Interviewer: The target is a CR-type domain-containing protein, possibly just one domain of it: MNILKVPVKFTAEDTVYTTKQTNLETECEICEGKGTIDFNNKNMRCPECHGKGKFTSNKKHYTVCEEPFIISTTKINISSDGKVNVRYKGRCGHSNYSRGTENLFFTKEEAQLKCNELNKIKILTNLEDIIVPEEFKGTTPSVDKIQERLSYYKENNKFEKYIVVNREMVLQDGYITYLLCKLLNIDYTNVIVEDQN

The starting binder is a nanobody, numbered sequentially along its chain: QVQLVESGGGLVQAGGSLRLSCAASGFTFSNFLLWWYRQAPGKEREWVAAIMTIDGIIWYADSVKGRFTISRDNAKNTVYLQMNSLKPEDTAVYYCNVSLFRRGILQGEYWGQGTQVTVSA

In silico complex, binder last:
Amino acid sequence: MNILKVPVKFTAEDTVYTTKQTNLETECEICEGKGTIDFNNKNMRCPECHGKGKFTSNKKHYTVCEEPFIISTTKINISSDGKVNVRYKGRCGHSNYSRGTENLFFTKEEAQLKCNELNKIKILTNLEDIIVPEEFKGTTPSVDKIQERLSYYKENNKFEKYIVVNREMVLQDGYITYLLCKLLNIDYTNVIVEDQN
Amino acid sequence: QVQLVESGGGLVQAGGSLRLSCAASGFTFSNFLLWWYRQAPGKEREWVAAIMTIDGIIWYADSVKGRFTISRDNAKNTVYLQMNSLKPEDTAVYYCNVSLFRRGILQGEYWGQGTQVTVSA
Repeated sequence: MNILKVPVKFTAEDTVYTTKQTNLETECEICEGKGTIDFNNKNMRCPECHGKGKFTSNKKHYTVCEEPFIISTTKINISSDGKVNVRYKGRCGHSNYSRGTENLFFTKEEAQLKCNELNKIKILTNLEDIIVPEEFKGTTPSVDKIQERLSYYKENNKFEKYIVVNREMVLQDGYITYLLCKLLNIDYTNVIVEDQN
Repeated sequence: QVQLVESGGGLVQAGGSLRLSCAASGFTFSNFLLWWYRQAPGKEREWVAAIMTIDGIIWYADSVKGRFTISRDNAKNTVYLQMNSLKPEDTAVYYCNVSLFRRGILQGEYWGQGTQVTVSA
């Protein structure tokens, strides 16, 4: 008799939280959210947003689900190569979701951190425009991280980590990803732009 | 067919020098990441030096930094490891390992057969 033991991080008795995806709303820059502008001593309906003060796009935005995620089913998939995938089915409020371990959290604060990561602005960027500080070139990237990033790329055909730049296009993080992009002759990649002046 | 052949190992006294070669056949070194590893009897394999073709970035393990130098000769399709000021603890089988990158993909990973380096006291 063969016995398989699979560790799971969460049970139905745990109070957990998850993220949810909504449409992005952005403030109209022309009227600064007012819906009106002053032109020639007249207060006029803003022509850009048509009085709404905002735009709702099909661009996705992540927020913490207000109610706890109630786990109903734990699904364990074991592939022929021995890899184990654990997914939790459940509901948050009136909505049903299926979530991997990486998308469930014991606290709302942890879920909010995940939302912040998912909501980071990604801009398709030419690697030639990235300014690499000498401090990155003067240090040796971690060998373990290089091997991890290569293994991830081989398995997933994408990088585990984004290149992170500031508004001046100066590299802040993701140097190994930058190097691997150049090795692969990838001219354009999505980078995270952080607002750090 | 892709092959990597290490050479240049041997017996040397402490303080001496050796130059290891990793010669490639069946492909031309172009975009690659090459590692030099070593493995002493009863120990885990450890990396000692690496070279990435992009920007000519070279890595050394702390235990060999300042003593070992990695270099390449594209005309001979060969990467070298110059080992100076050798110590008995450098005694190991030395391997080269190459990750090849072509057409936007990681094509494969190849190992040489290894070459023995023995440093006597």

All structures and binding outcomes here are computed predictions, not measurements.

What do Met52His and Thr53Ala do in the binder's CDR2?

Designer: They bring a predicted loss. Met52 rests against target Leu183, which Thr53 only grazes, and the candidate has no reliable pose. Polar histidine may suit that greasy surface less than flexible methionine, but neither substitution is isolated.

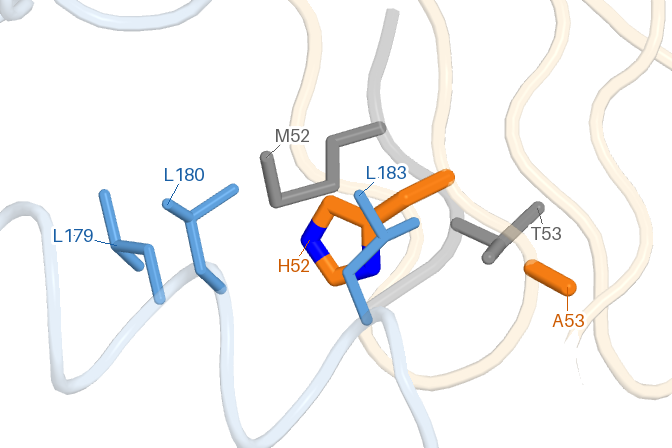
Met52His and Thr53Ala near target Leu179, Leu180 and Leu183, with old side chains gray, new ones orange and target residues blue. Throughout, dashed lines are the polar contacts of just the one model drawn; the text follows the consensus of the predictions, so the two can differ.

Interviewer: What about Asn31Gln in CDR1 with Ile57Ala in CDR2?

Designer: A predicted loss, so the starting design remains the running best. Asn31 hydrogen-bonds to the backbone of target Leu183, and Ile57 lies against target Leu179. Glutamine lengthens the polar side chain and alanine removes hydrophobic bulk. Either could matter, but the new pose is too uncertain to tell.

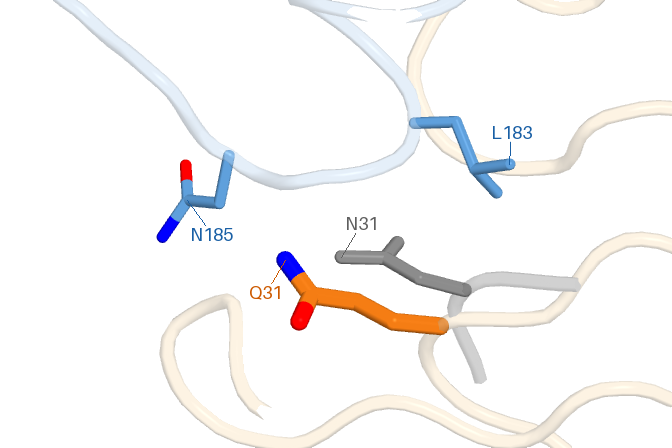
Asn31Gln beside target Leu183 and Asn185.

Interviewer: And Ile54Val, in CDR2?

Designer: The predicted gain is large, and this candidate becomes the running best. Isoleucine touches target Lys182 and Leu183; valine keeps both and adds Leu179, despite being a carbon smaller. Binder Asp55 trades its salt bridge with target Lys182 for a hydrogen bond to Tyr175 and contact with Leu179. Binder Leu33 meets target Leu183, while binder Ile57 and Phe101 ease off Leu179 and Leu183, respectively. The smaller side chain plausibly lets the loop settle better against the helix.

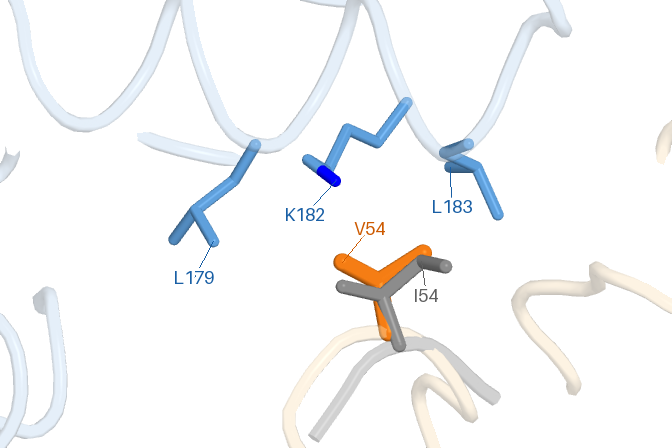
Ile54Val by target Leu179, Lys182 and Leu183, with the old binder laid onto the new pose.

Interviewer: With Val54 in place, how do Phe101Met and Arg103Glu fare in CDR3?

Designer: Together they give a predicted loss. Phe101 nestles among target Leu150, Tyr153, Lys154 and Leu184, and methionine keeps all but Tyr153. Arg103 only skims target Leu184 through Ile186, whereas Glu103 makes a backbone-to-backbone hydrogen bond with Leu184. Losing the ring or reversing the charge may outweigh that bond.

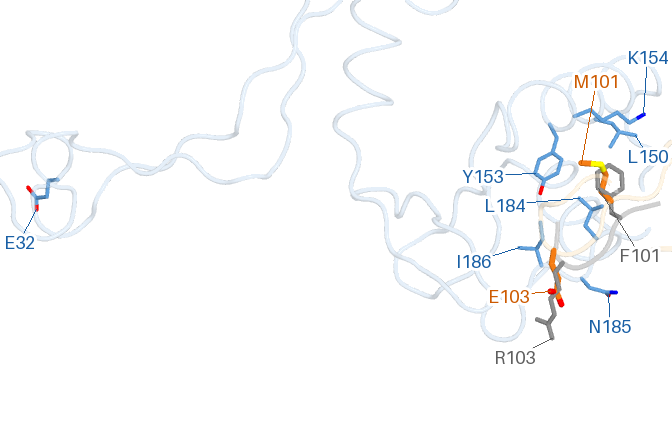
Phe101Met and Arg103Glu among target Glu32, Leu150, Tyr153, Lys154 and Leu184.

Interviewer: What happens with Gln107Ser, further along CDR3?

Designer: It is a predicted loss, though neither residue has a lasting contact with the target. Elsewhere, binder Ser99 loses its hydrogen bond to target Lys154, and Phe101 exchanges target Tyr153 for Leu183. An effect on loop shape is possible, but no direct contact explains the result.

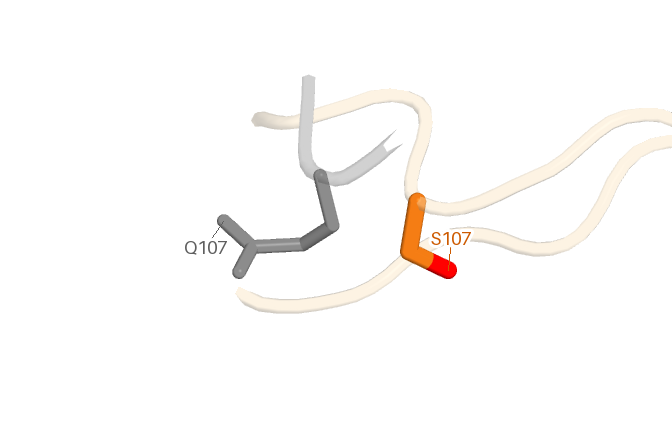
Gln107Ser, with no target residue close enough to be drawn.

Interviewer: How about Trp35Ser in CDR1 with Ile57Asn?

Designer: That pair produces a large predicted loss. Trp35 covers target Val143 and Gln147, while Ile57 lightly touches Thr140, Pro141 and Leu179. Both become smaller or more polar, and no dependable pose emerges. Stripping away hydrophobic surface is a likely cause, though the shares cannot be separated.

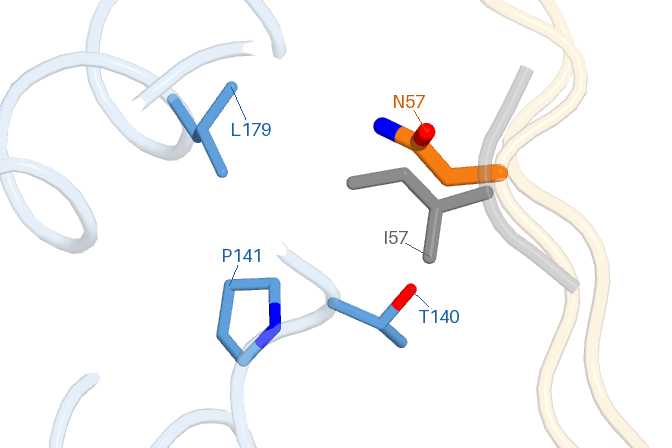
Ile57Asn near target Thr140, Pro141 and Leu179, with the candidate laid onto the earlier design's pose.

Interviewer: What does Arg103Ser do alone?

Designer: Here the prediction is a loss. Like glutamate, serine replaces arginine's glancing contacts with a backbone hydrogen bond to target Leu184, yet the Ser99 bond to target Lys154 disappears. Arginine's length or positive charge may help, although its own contacts don't show how.

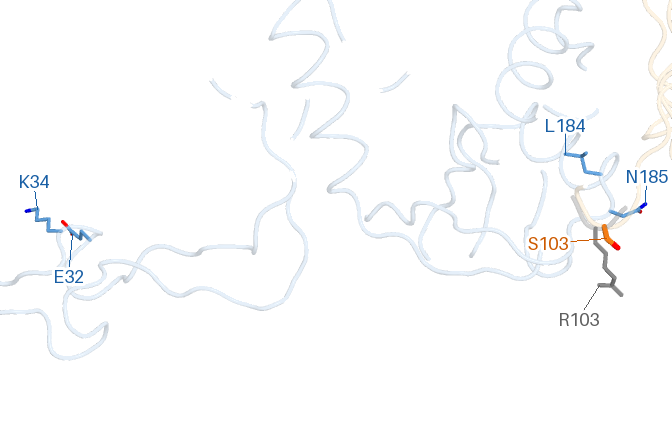
Arg103Ser near target Glu32, Lys34, Leu184 and Asn185.

Interviewer: And Ile105Gly, in the same loop?

Designer: This comes out as a predicted loss. Ile105 has no persistent target contact, and glycine merely brushes target Leu184. Binder Ser99 lets go of target Lys154 and Phe101 of Tyr153, although Asn31 regains its bond to the Leu183 backbone. Glycine might make the loop too flexible, but that is conjecture.

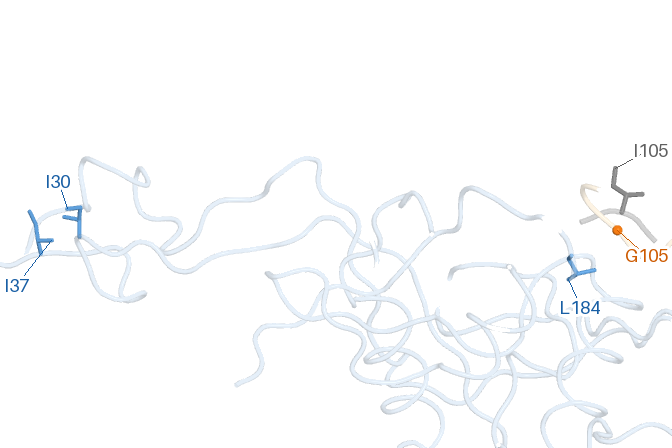
Ile105Gly near target Ile30, Ile37 and Leu184.

Interviewer: What follows from Arg102Leu, also in CDR3?

Designer: Predicted binding is essentially unchanged, and the Val54 design stays the running best. Arginine grazes target Leu184, and leucine grazes both Leu184 and Asn185, so this position seems peripheral. Neighbouring Arg103 gains a backbone bond to target Asn185. The Ser99 bond and Phe101's contact with target Tyr153 vanish here too, so their absence alone probably doesn't explain the earlier losses.

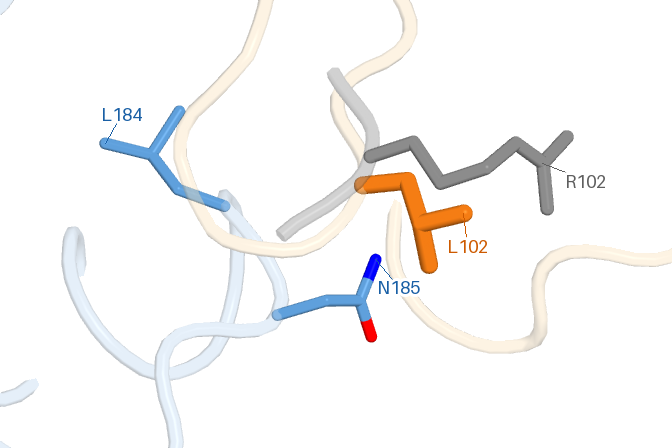
Arg102Leu beside target Leu184 and Asn185.

Interviewer: How do Asn31Gly and Leu33Tyr fare in CDR1?

Designer: A large loss is predicted. In the running best, Asn31 sits loosely by target Lys182, Leu183 and Asn185, and Leu33 presses on Leu183. The candidate cannot be placed with confidence. Tyrosine might crowd the interface, or glycine might loosen the loop.

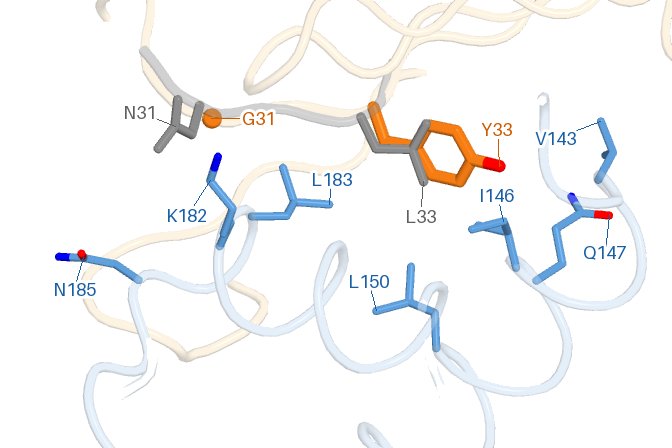
Asn31Gly and Leu33Tyr facing target Val143, Ile146, Gln147, Leu150 and Leu183.

Interviewer: What about Met52Leu with Phe101Leu?

Designer: They lead to a large predicted loss. Leu52 keeps methionine's contacts with target Leu179 and Leu183. Leu101, however, gives up the whole patch of Leu150, Tyr153, Lys154 and Leu184, and hardly reaches Leu183. Binder Gly104 also loses its backbone bond to target Tyr153. That suggests the patch prefers a broad ring, though both replacements for Phe101 come paired with another substitution.

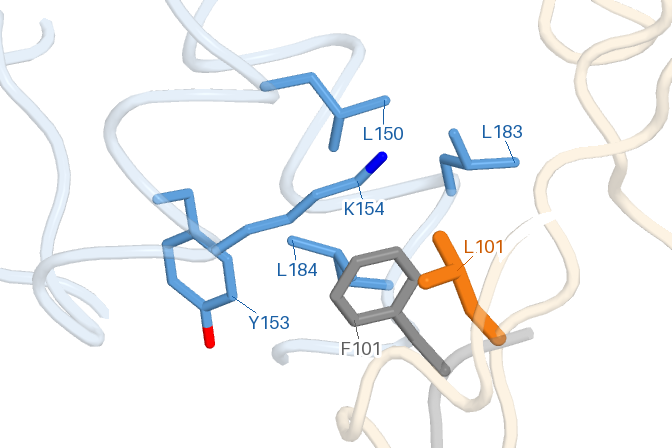
Phe101Leu among target Leu150, Tyr153, Lys154, Leu183 and Leu184.

Interviewer: And Asn31Ile together with Asp55Ser?

Designer: The result is a large predicted loss. Ile31 sits more firmly on target Leu183 than asparagine does. But Asp55 hydrogen-bonds to target Tyr175 and leans on Leu179, whereas serine only brushes Leu179. The missing carboxylate is a plausible cause, though Ile31 may contribute.

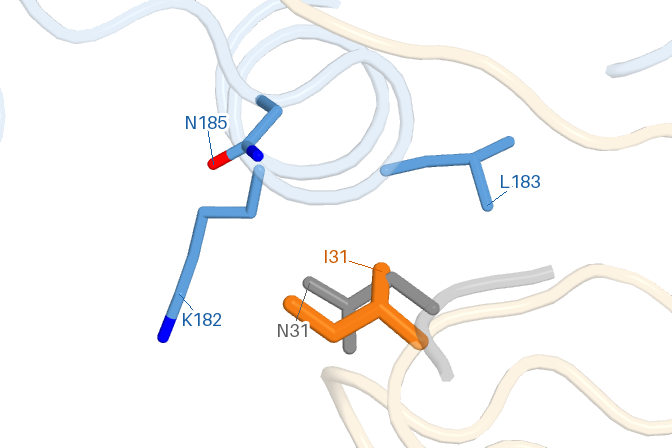
Asn31Ile beside target Lys182, Leu183 and Asn185.

Interviewer: What do Asn31Arg and Gly104Met change?

Designer: They amount to a predicted loss. Arg31 replaces light contacts with a hydrogen bond to the backbone of target Lys182 and packing against Asn185. In CDR3, Met104 preserves glycine's backbone bonds to target Tyr153 and Leu184. These contacts don't account for the outcome; methionine might strain a turn that suits glycine.

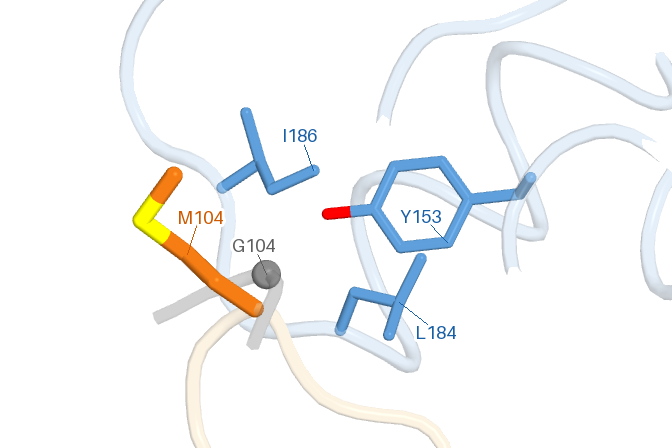
Gly104Met near target Tyr153, Leu184 and Ile186.

Interviewer: How does Trp35Val do by itself?

Designer: It registers a predicted loss. Tryptophan spans target Val143 and Gln147, but valine reaches only Val143. The pose shifts, and binder Asp55 leaves target Tyr175 and Leu179. Hydrophobicity alone seems insufficient here, and the ring's size probably helps seat the binder.

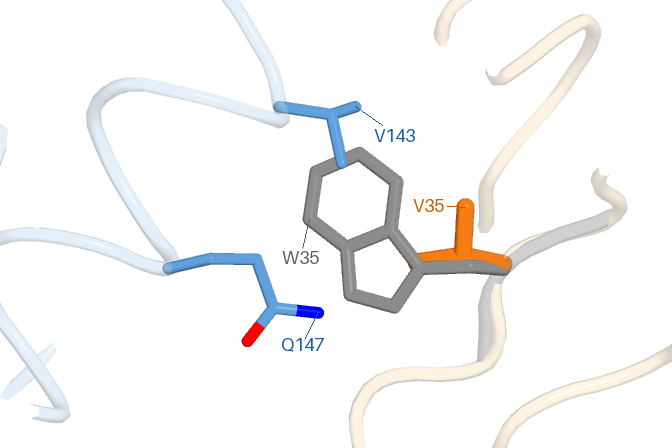
Trp35Val by target Val143 and Gln147, with the old binder laid onto the new pose.

Interviewer: What about Thr53Ser in CDR2 with Ser99Glu in CDR3?

Designer: This pair yields a predicted gain and joins Val54 in the new running best. Ser99's hydrogen bond to target Lys154 becomes a salt bridge from Glu99, and Ser53 grazes target Leu183 where threonine had no stable contact. Binder Asp55 returns from target Tyr175 to its salt bridge with Lys182, and Asn31 bonds to the Leu183 backbone. Pairing an acid with Lys154 is the likelier explanation, but Ser53 may share the credit.

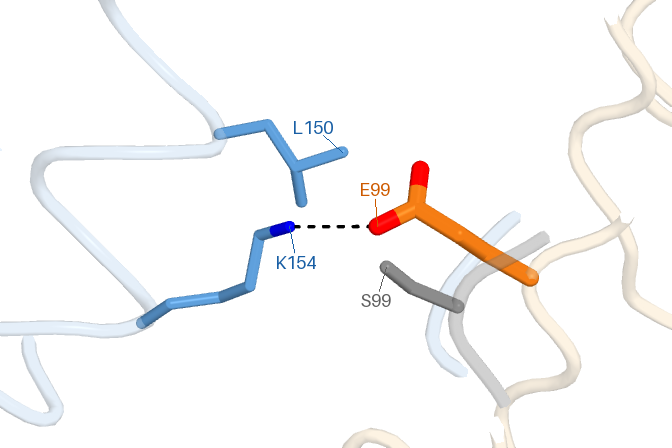
Ser99Glu near target Leu150 and Lys154.

Interviewer: On that design, what do Leu100Val and Arg103Pro do in CDR3?

Designer: The prediction shows a loss. Neither residue at position 100 holds a target contact. Arg103 now has a backbone bond to target Leu184, which proline exchanges for packing against Asn185. Binder Asn31 also loses a bond to the backbone of target Lys182. Either substitution could be reshaping the loop.

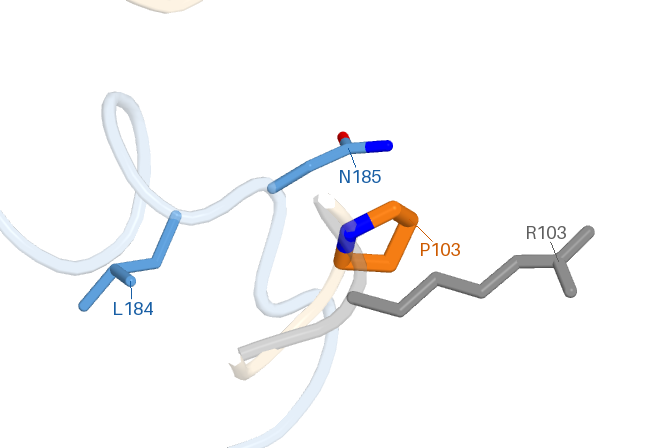
Arg103Pro, from the paired candidate, beside target Leu184 and Asn185.

Interviewer: And Arg103Pro with Leu100 left alone?

Designer: That is a predicted loss as well, so proline needs no help from Val100. It again trades the bond to target Leu184 for contact with Asn185, perhaps because it is rigid and lacks an amide hydrogen. Yet serine and glutamate make that bond in candidates that also lose, so the shared problem may be removing arginine itself.

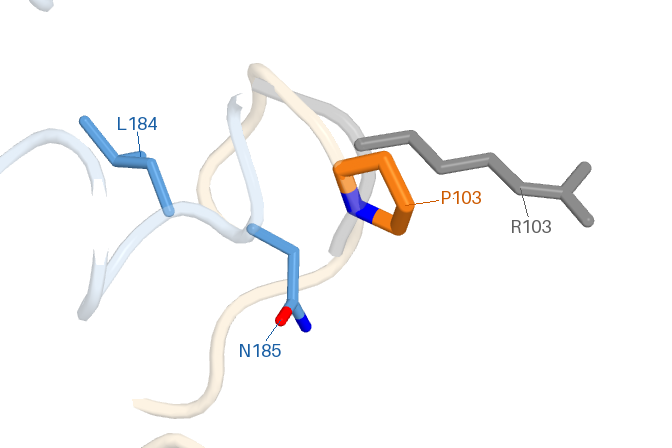
Arg103Pro alone, beside target Leu184 and Asn185.

Interviewer: Which design is best overall?

Designer: The one carrying Thr53Ser, Ile54Val and Ser99Glu, a large predicted gain over the start, with a moderately confident interface. Its sequence is: QVQLVESGGGLVQAGGSLRLSCAASGFTFSNFLLWWYRQAPGKEREWVAAIMSVDGIIWYADSVKGRFTISRDNAKNTVYLQMNSLKPEDTAVYYCNVELFRRGILQGEYWGQGTQVTVSA

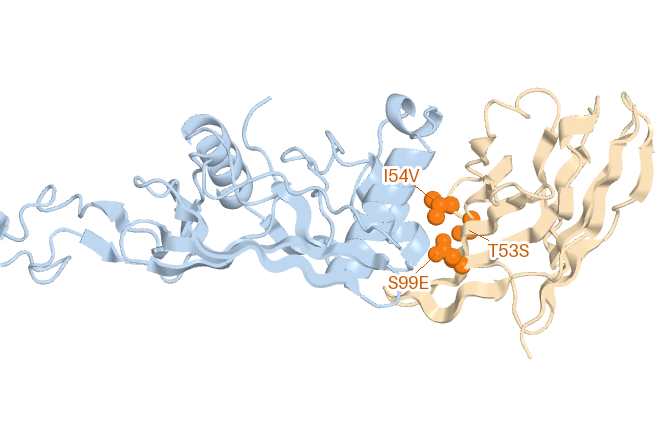
The whole final complex, with the target pale blue, the binder pale orange and the side chains that differ from the start as orange spheres.

Interviewer: What does this target want from a binder?

Designer: The predictions favor well-fitted hydrophobic cover over its helices. Binder Trp35, Trp47 and Trp59 gather around target Val143, with Trp35 reaching Gln147 and Trp59 reaching Thr140 and Ile146. Binder Met52, a compact Val54 and Ile57 cover target Leu179 and Leu183, while aromatic Phe101 lies on Leu150, Leu183 and Leu184.

Around that core, they favor acids facing the target's lysines: Asp55 for Lys182 and Glu99 for Lys154. Binder Asn31 bonds to the target backbone at Lys182 and Leu183, and the backbone of Arg103 and Gly104 holds CDR3 against target Leu184 and Tyr153.

They disfavor shrinking Trp35, replacing Arg103 and, on evidence from paired substitutions, giving up Phe101 or Asp55. Even Ile105 and Gln107, with no lasting target contact, appear worth keeping, while position 102 tolerates leucine.